The surface this nanobody covers, on a bacterial KTSC domain-containing protein, is a helical stretch where tyrosines and a leucine lie alongside positively charged arginines. All structures and effects described here come from computational prediction and may not reflect real binding.

The target sequence is: MKEIESYKLGKVQVTISETEKENKLLVECFDGEYKSDFMVSKYEYENYRRLMNQRITRAFSGESDGD

The starting nanobody is: QVQLQESGGGLVQAGGSLRLSCTTSGLTSSDYILSWFRQAPGEEREFVGAILVREGLTDYADSVKGRFTISRDNAKNTFYLQMNSLKTEDTAVYYCAAFLLGSDAGDDDSFYWGQGTQVTVSS

Computed backbone of the complex, before any changes:
Amino acid sequence: MKEIESYKLGKVQVTISETEKENKLLVECFDGEYKSDFMVSKYEYENYRRLMNQRITRAFSGESDGD
Amino acid sequence: QVQLQESGGGLVQAGGSLRLSCTTSGLTSSDYILSWFRQAPGEEREFVGAILVREGLTDYADSVKGRFTISRDNAKNTFYLQMNSLKTEDTAVYYCAAFLLGSDAGDDDSFYWGQGTQVTVSS
């Protein structure tokens, strides 16, 4: 898969990659301890980026060391 | 079948307020984004704001932050766009739209639009 973008949301490293499906992207998130990956449509990535980032931030702020 | 209907547009003086409504049907889950867009004649369509319906998380265009608010009625089938401190540059046709998340296993056709409602802000 080809990485198209990488950035930080606080401690969370976010990496966006192309997938075999032309209209889907892989989002990989890692905060140094926990990793979470998910797929988004290109439309969501292009038009709803800030909502996507809010969802990521919420998911990692709600996680505990008990994972 | 998903259907969206806007209402509440009209003529309002600059500095005034107006509330738009978007009545929804055919949305059987809460896993979608409800958005407002606007388009003035000869311009490209502009994002105004959106809500992640399940989480209640919102986002707004910088040009409307602090003036516009998205909310939902208790019956959960109507969303509102409250527009305060209106300016003449807010004049446009306003559209609501739904983007389905969980049912869209790669299908780009899961975006649904209303017909639009005109907002005109006079100086």

Numbering is sequential along each chain rather than by an antibody scheme. Every mutation is in the binder, and each design is built on and compared with the baseline, the best design so far.

We begin with Glu55→Pro in CDR2 and Leu101→Phe, Asp104→Glu and Asp107→Leu in CDR3. Glu55 forms a salt bridge with target Arg55, Leu101 grazes target Glu44 and Arg55, Asp107 grazes target Asn23, and Asp104 has no steady partner. The design is predicted to underperform the baseline. It has no reliable pose; proline would remove the salt bridge and constrain the loop, though any of the mutations could contribute.

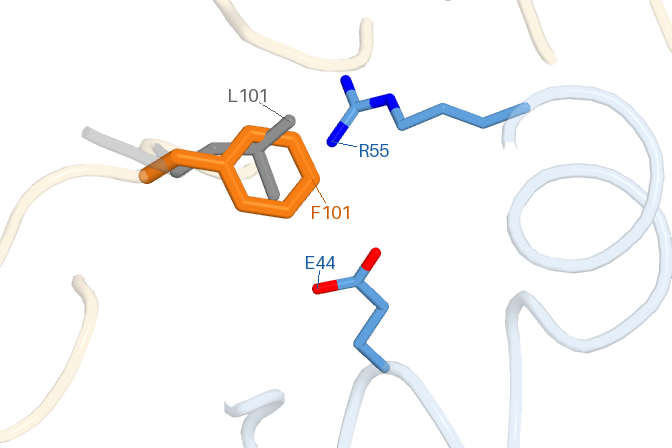
Leu101→Phe, laid onto the earlier pose, near target Glu44 and Arg55, with the old side chain gray, the new one orange and target residues blue. In every panel, a dashed line is a polar contact in that particular model; only those that persist from model to model count as bonds in the text.

Next come Leu52→Gln, Asp59→Phe, Leu101→Trp and Gly106→His. Leu52 rests on target Leu51 and Arg55, while Asp59 lies against target Leu51 and pairs with Arg50. Leu101 touches lightly, as does Gly106 at target Asn23 and Lys24. The computed outcome is strongly negative for binding. No placement is trustworthy, perhaps because CDR2 gives up a hydrophobic contact and a salt bridge together.

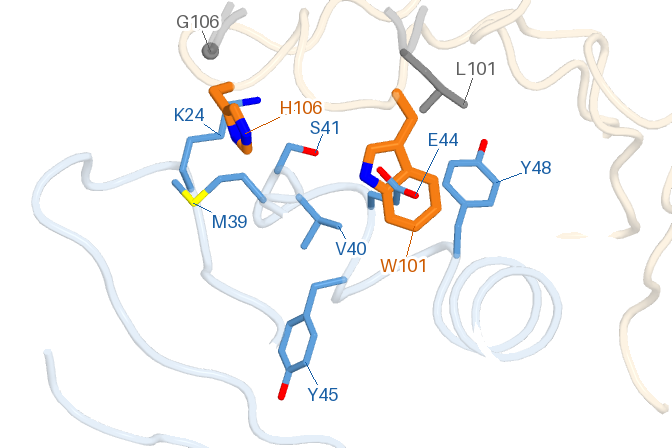
Leu101→Trp and Gly106→His, laid onto the earlier pose, with target residues including Lys24, Glu44 and Tyr48.

Phe99→Asp alone changes a CDR3 ring that sits against target Tyr43 and Tyr48. It is predicted to weaken binding. The pose becomes uncertain, probably because a carboxylate is costly to bury among aromatic rings and near the target's acidic Glu44.

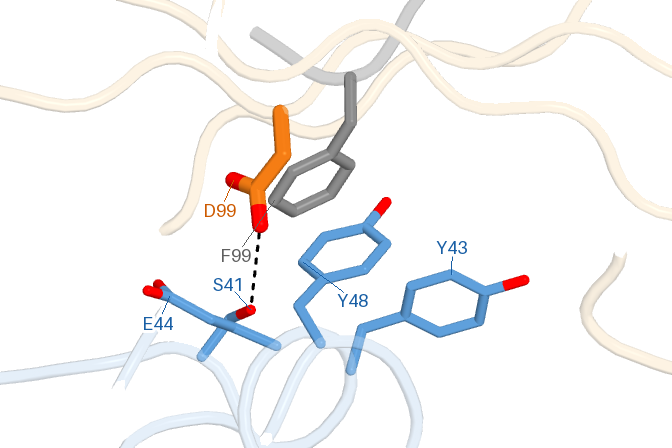
Phe99→Asp with target Tyr43, Glu44 and Tyr48.

Phe99→Leu changes the same tyrosine-facing ring, this time with Asp104→Ser at a position without steady contacts. The predicted change in binding is a decrease. Leu99 meets target Glu44 and Tyr48 but no longer Tyr43, and Ser104 finds no partner. The smaller side chain may cover the tyrosines less well in this version of the loop.

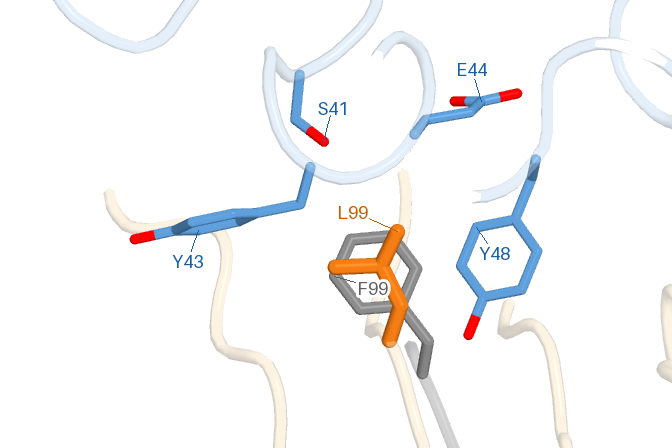
Phe99→Leu with target Ser41, Tyr43, Glu44 and Tyr48.

Another design combines Phe99→Leu and Asp104→Ser with Leu101→Lys and Ala105→Leu. In the baseline, Leu101 only brushes target Glu44 and Arg55, and Ala105 makes no lasting contact. For predicted binding the set is beneficial, and it becomes the baseline.

Leu99 now reaches both tyrosines. Lys101 forms a salt bridge with target Glu44, despite the like charge of Arg55 nearby, and Leu105 settles against target Glu20, Lys21 and Met39. The backbone at binder Ser104 and Asp107 hydrogen-bonds to target Lys24, binder Asp108 pairs with target Lys21, and binder Asp109 hydrogen-bonds to target Ser41, although binder Phe111 loses target Tyr48. Only Lys101 and Leu105 distinguish this design from the previous one, so one or both probably anchor CDR3 across the target's neighboring strands and loop.

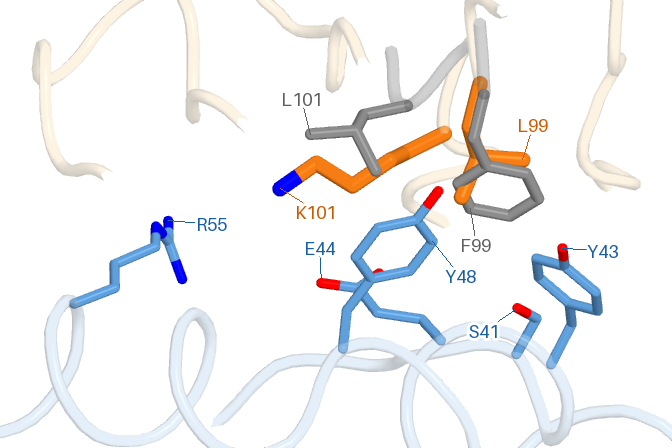
Phe99→Leu and Leu101→Lys with target Tyr43, Glu44, Tyr48 and Arg55.

Ala50→Val and Leu105→Asn alter a CDR2 residue against target Tyr48 and the leucine on target Glu20, Lys21 and Met39. The pair is predicted to underperform the baseline by a wide margin. With no dependable pose I can only suggest that valine crowds the tyrosine, or that polar asparagine replaces the leucine's packing poorly.

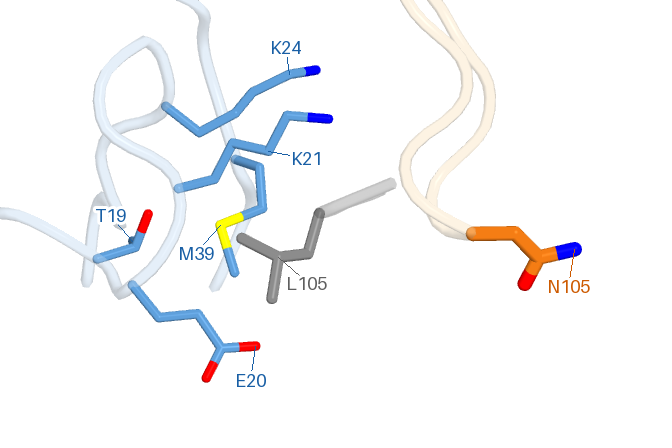
Leu105→Asn, laid onto the earlier pose, with target Glu20, Lys21, Lys24 and Met39.

Ile33→Val shortens a CDR1 side chain touching target Glu44 and Tyr48, while Leu105→Ile moves the branch point of the residue on target Met39. The computed result is sharply negative for binding. The complex is not placed with confidence. Both mutations keep hydrophobic character, so exact shape seems to matter at one site or both.

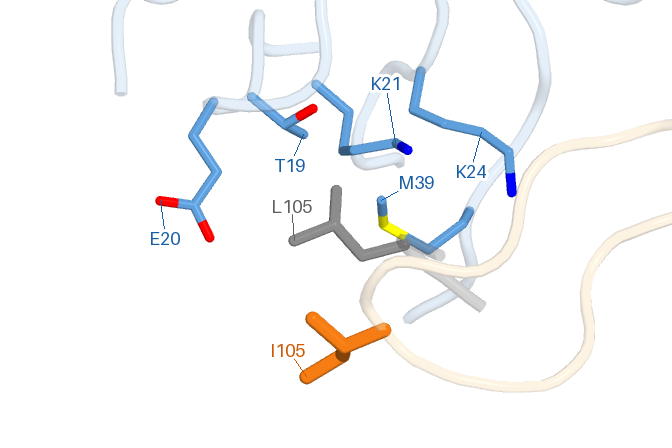
Leu105→Ile with target Thr19, Glu20, Lys21, Lys24 and Met39.

Ser35→Met, Leu57→Ser, Asp107→Thr and Phe111→Leu span all three CDRs. Ser35 hydrogen-bonds to target Tyr48, Leu57 lies along target Gln54 and Arg55, the Asp107 backbone binds target Lys24, and Phe111 contacts target Tyr43. Together they are predicted to weaken binding greatly. No credible pose emerges. Methionine would trade a hydrogen bond for bulk beside Tyr48, and serine would strip packing from the helix; either could be responsible.

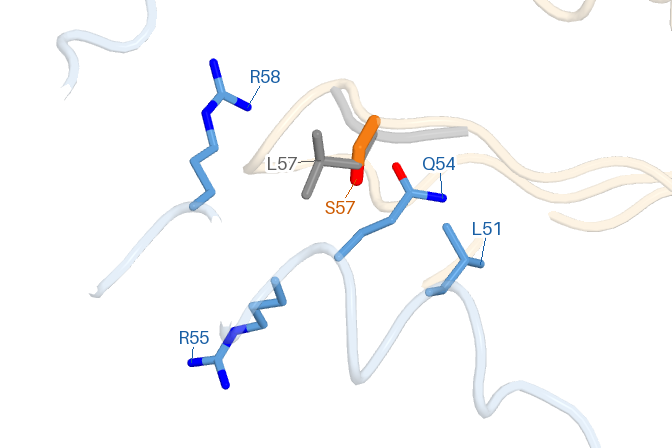
Leu57→Ser, laid onto the earlier pose, with target Leu51, Gln54, Arg55 and Arg58.

Gly106→Gln adds a side chain where CDR3 just skims target Lys21. Essentially no change in binding is predicted, and the baseline stays. Glutamine makes the same glancing contact, suggesting that it lies mostly in solvent.

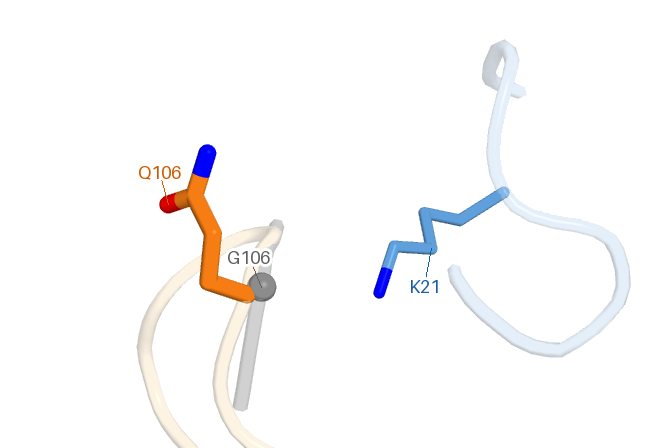
Gly106→Gln beside target Lys21.

Gly102→Ser and Phe111→Leu involve a backbone hydrogen bond to target Lys24 and the ring on target Tyr43. The pair is expected to be beneficial for binding and is carried forward. Both contacts persist, binder Leu99 adds target Glu44, and binder Asp108 loses its salt bridge to target Lys21. Serine may steady the loop, or leucine may fit more easily, but the contacts do not decide it. Leu111 is evidently tolerated here, which points toward its companions in the earlier set.

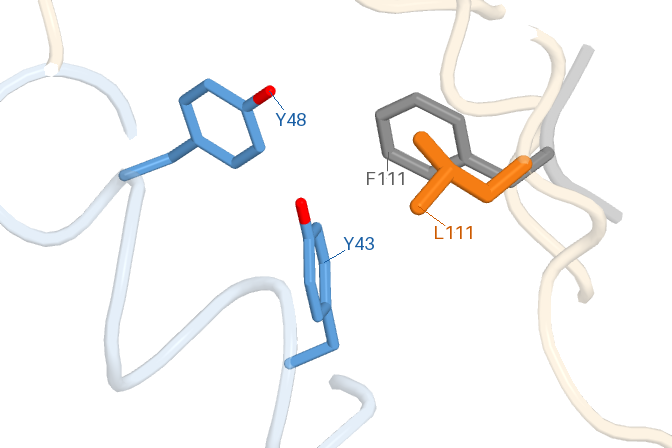
Phe111→Leu with target Tyr43 and Tyr48.

Glu55→Asp shortens the CDR2 acid that lies against target Arg55, forms a salt bridge with it, and hydrogen-bonds through its backbone to target Arg58. The design is predicted to outperform the baseline and replaces it. Asp55 keeps both polar interactions without the packing, and binder framework Phe37 now touches target Tyr48. A shorter acid may hold the same charge pair at less cost in flexibility.

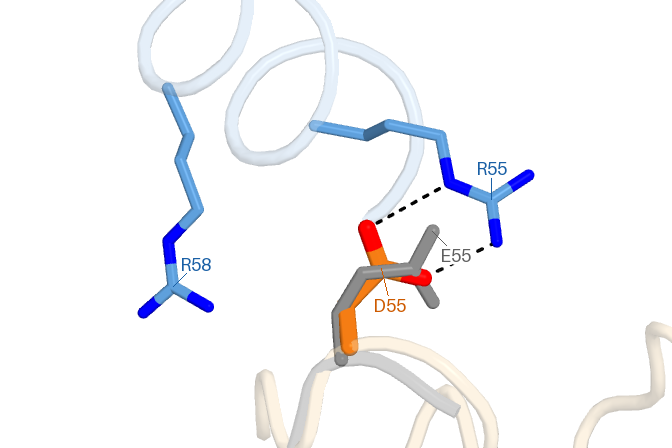
Glu55→Asp with target Arg55 and Arg58.

Leu52→Thr and Arg54→Lys change the leucine on target Leu51 and Arg55, and a binder arginine close to the like charge of target Arg55. The computed effect on binding is negative. Thr52 reaches only Leu51, and Lys54 scarcely meets Arg55. Lost packing along the target arginine plausibly outweighs any relief from repulsion.

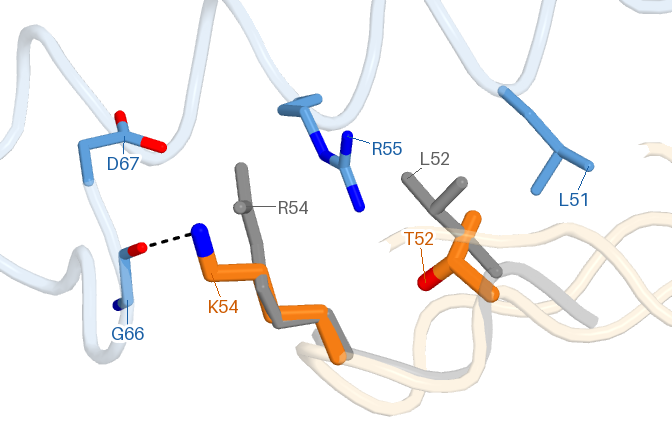
Leu52→Thr and Arg54→Lys with target residues including Leu51 and Arg55.

Gly106→Asn returns to the position that brushes target Lys21. It is predicted to leave binding about the same and is not kept. Like glutamine, asparagine gains no real contact, as one would expect at an exposed edge.

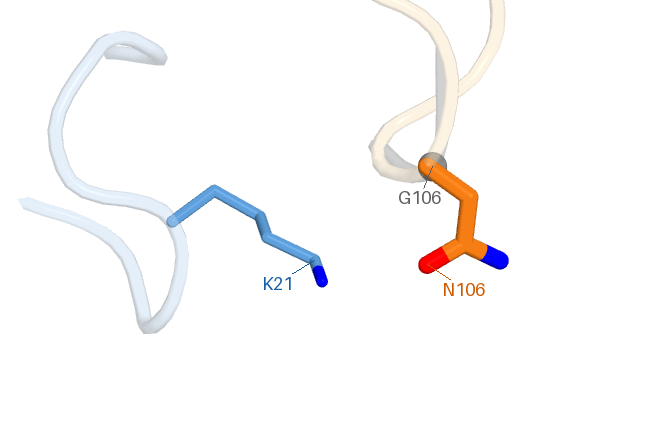
Gly106→Asn beside target Lys21.

Ser30→Gly, Thr58→Ile, Asp108→Glu and Ser110→Tyr come together. The Thr58 backbone hydrogen-bonds to target Gln54, Asp108 grazes target Lys24, and neither serine has a steady partner. Predicted binding increases, making this the baseline. Ile58 preserves the backbone bond, and the other new residues make no stable contact. Elsewhere, binder Ser103 gains a main-chain hydrogen bond to the backbone of target Met39, and binder Arg54 is no longer close to target Arg55. The benefit may come indirectly through loop conformation, and no single mutation can claim it.

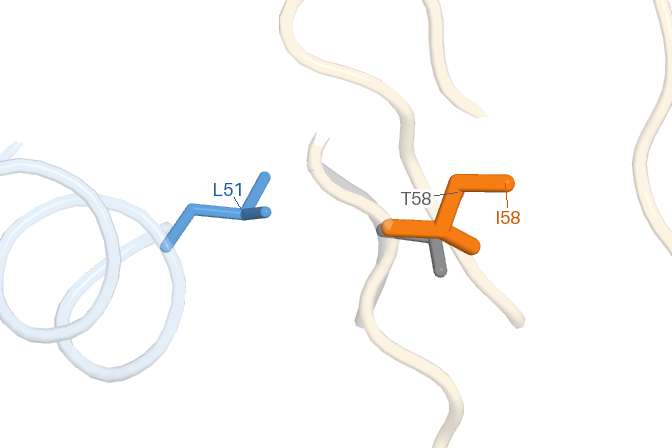
Thr58→Ile near target Leu51.

Ala50→Tyr and Asp59→Leu replace the alanine against target Tyr48 and the acid that contacts target Leu51 and pairs with Arg50. For binding, the pair is predicted to be severely detrimental. The pose is unreliable. A ring may not fit where a methyl group sat, and leucine cannot balance the arginine's charge.

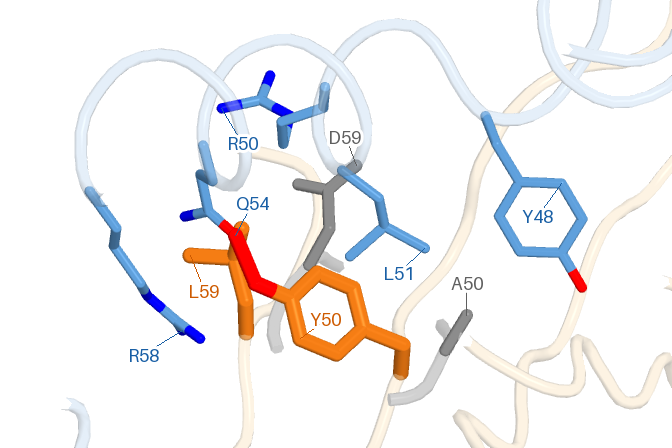
Ala50→Tyr and Asp59→Leu with target Tyr48, Arg50 and Leu51.

Asp107→Leu, now alone, changes a residue whose backbone hydrogen-bonds to target Lys24. The design is predicted to roughly match the baseline, which stays. The bond survives, consistent with its not needing the side chain. Binder Lys65 is no longer near target Arg50, with no evident benefit.

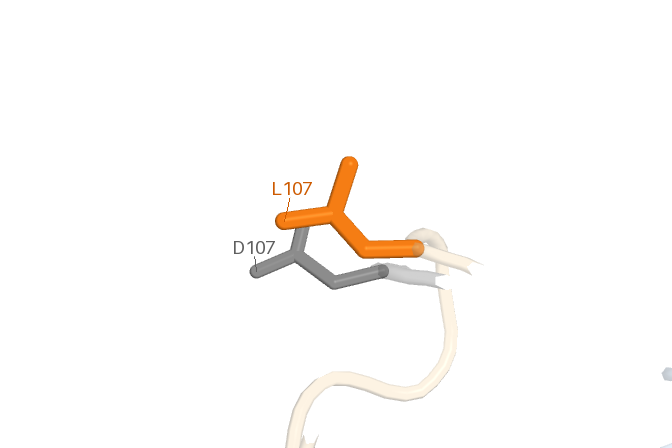
Asp107→Leu, with no target residue close enough to be drawn.

Ile58→Val, Asp59→Ser, Leu105→Asp and Asp109→Thr touch both CDR2 and CDR3. Ile58 makes the backbone bond to target Gln54, and Asp59 the salt bridge to target Arg50. Leu105 nestles among target Thr19, Glu20, Lys21, Lys24 and Met39, while Asp109 hydrogen-bonds to target Ser41 near the like charge of Glu44. The computed outcome is heavily negative for binding. No pose can be trusted; losing the salt bridge and putting a charge into the leucine's site are both likely costs.

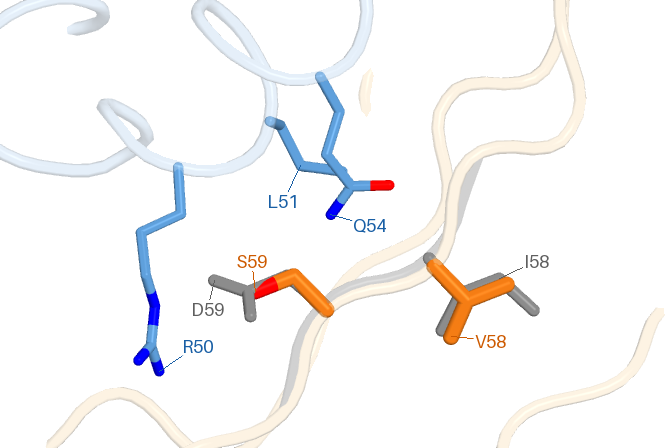
Ile58→Val and Asp59→Ser, laid onto the earlier pose, with target Arg50, Leu51 and Gln54.

The best design overall is the baseline established by the set containing Thr58→Ile. It carries Ser30→Gly, Glu55→Asp, Thr58→Ile, Phe99→Leu, Leu101→Lys, Gly102→Ser, Asp104→Ser, Ala105→Leu, Asp108→Glu, Ser110→Tyr and Phe111→Leu. Its interface is modelled with confidence, and it is predicted to bind far better than the starting nanobody.

Its sequence is: QVQLQESGGGLVQAGGSLRLSCTTSGLTSGDYILSWFRQAPGEEREFVGAILVRDGLIDYADSVKGRFTISRDNAKNTFYLQMNSLKTEDTAVYYCAALLKSSSLGDEDYLYWGQGTQVTVSS

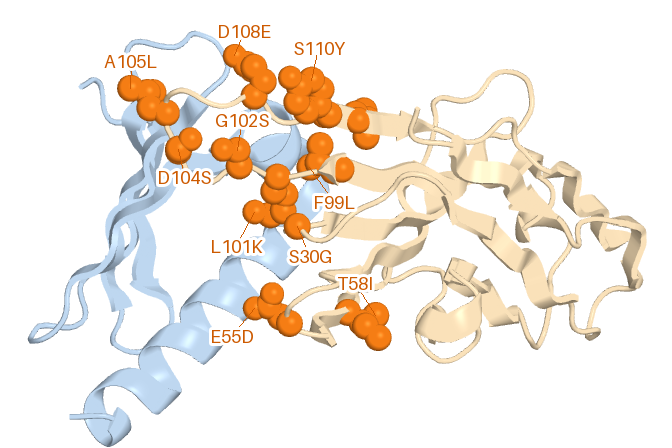
The whole final complex, with the target pale blue, the binder pale orange and side chains that differ from the start as orange spheres.

The predictions favor a close, mostly nonpolar fit around target Tyr48, supplied by binder Ile33, Phe37, Phe47, Ala50 and Leu99, with small Ser35 adding a hydrogen bond. Leu99 and Leu111 cover target Tyr43, and Leu52 and Leu57 pack along the helix from target Leu51 to Arg58. Around this core they favor complementary charges: binder Asp31 and Asp55 for target Arg55, binder Asp59 and Asp62 for target Arg50, and binder Lys101 for target Glu44. They also favor a CDR3 that lays Leu105 between target Met39 and the adjacent loop, with backbone bonds to target Lys24 and Met39 and an Asp109 hydrogen bond to target Ser41.

Binder positions 106 and 107 tolerate the single mutations tried, without predicted gain. The predictions argue against an acid at binder position 99 and, less firmly because these mutations came in groups, against added bulk at 35 or 50, shorter side chains at 33, 52 or 57, loss of the acid at 55 or 59, and replacing the leucine at 105.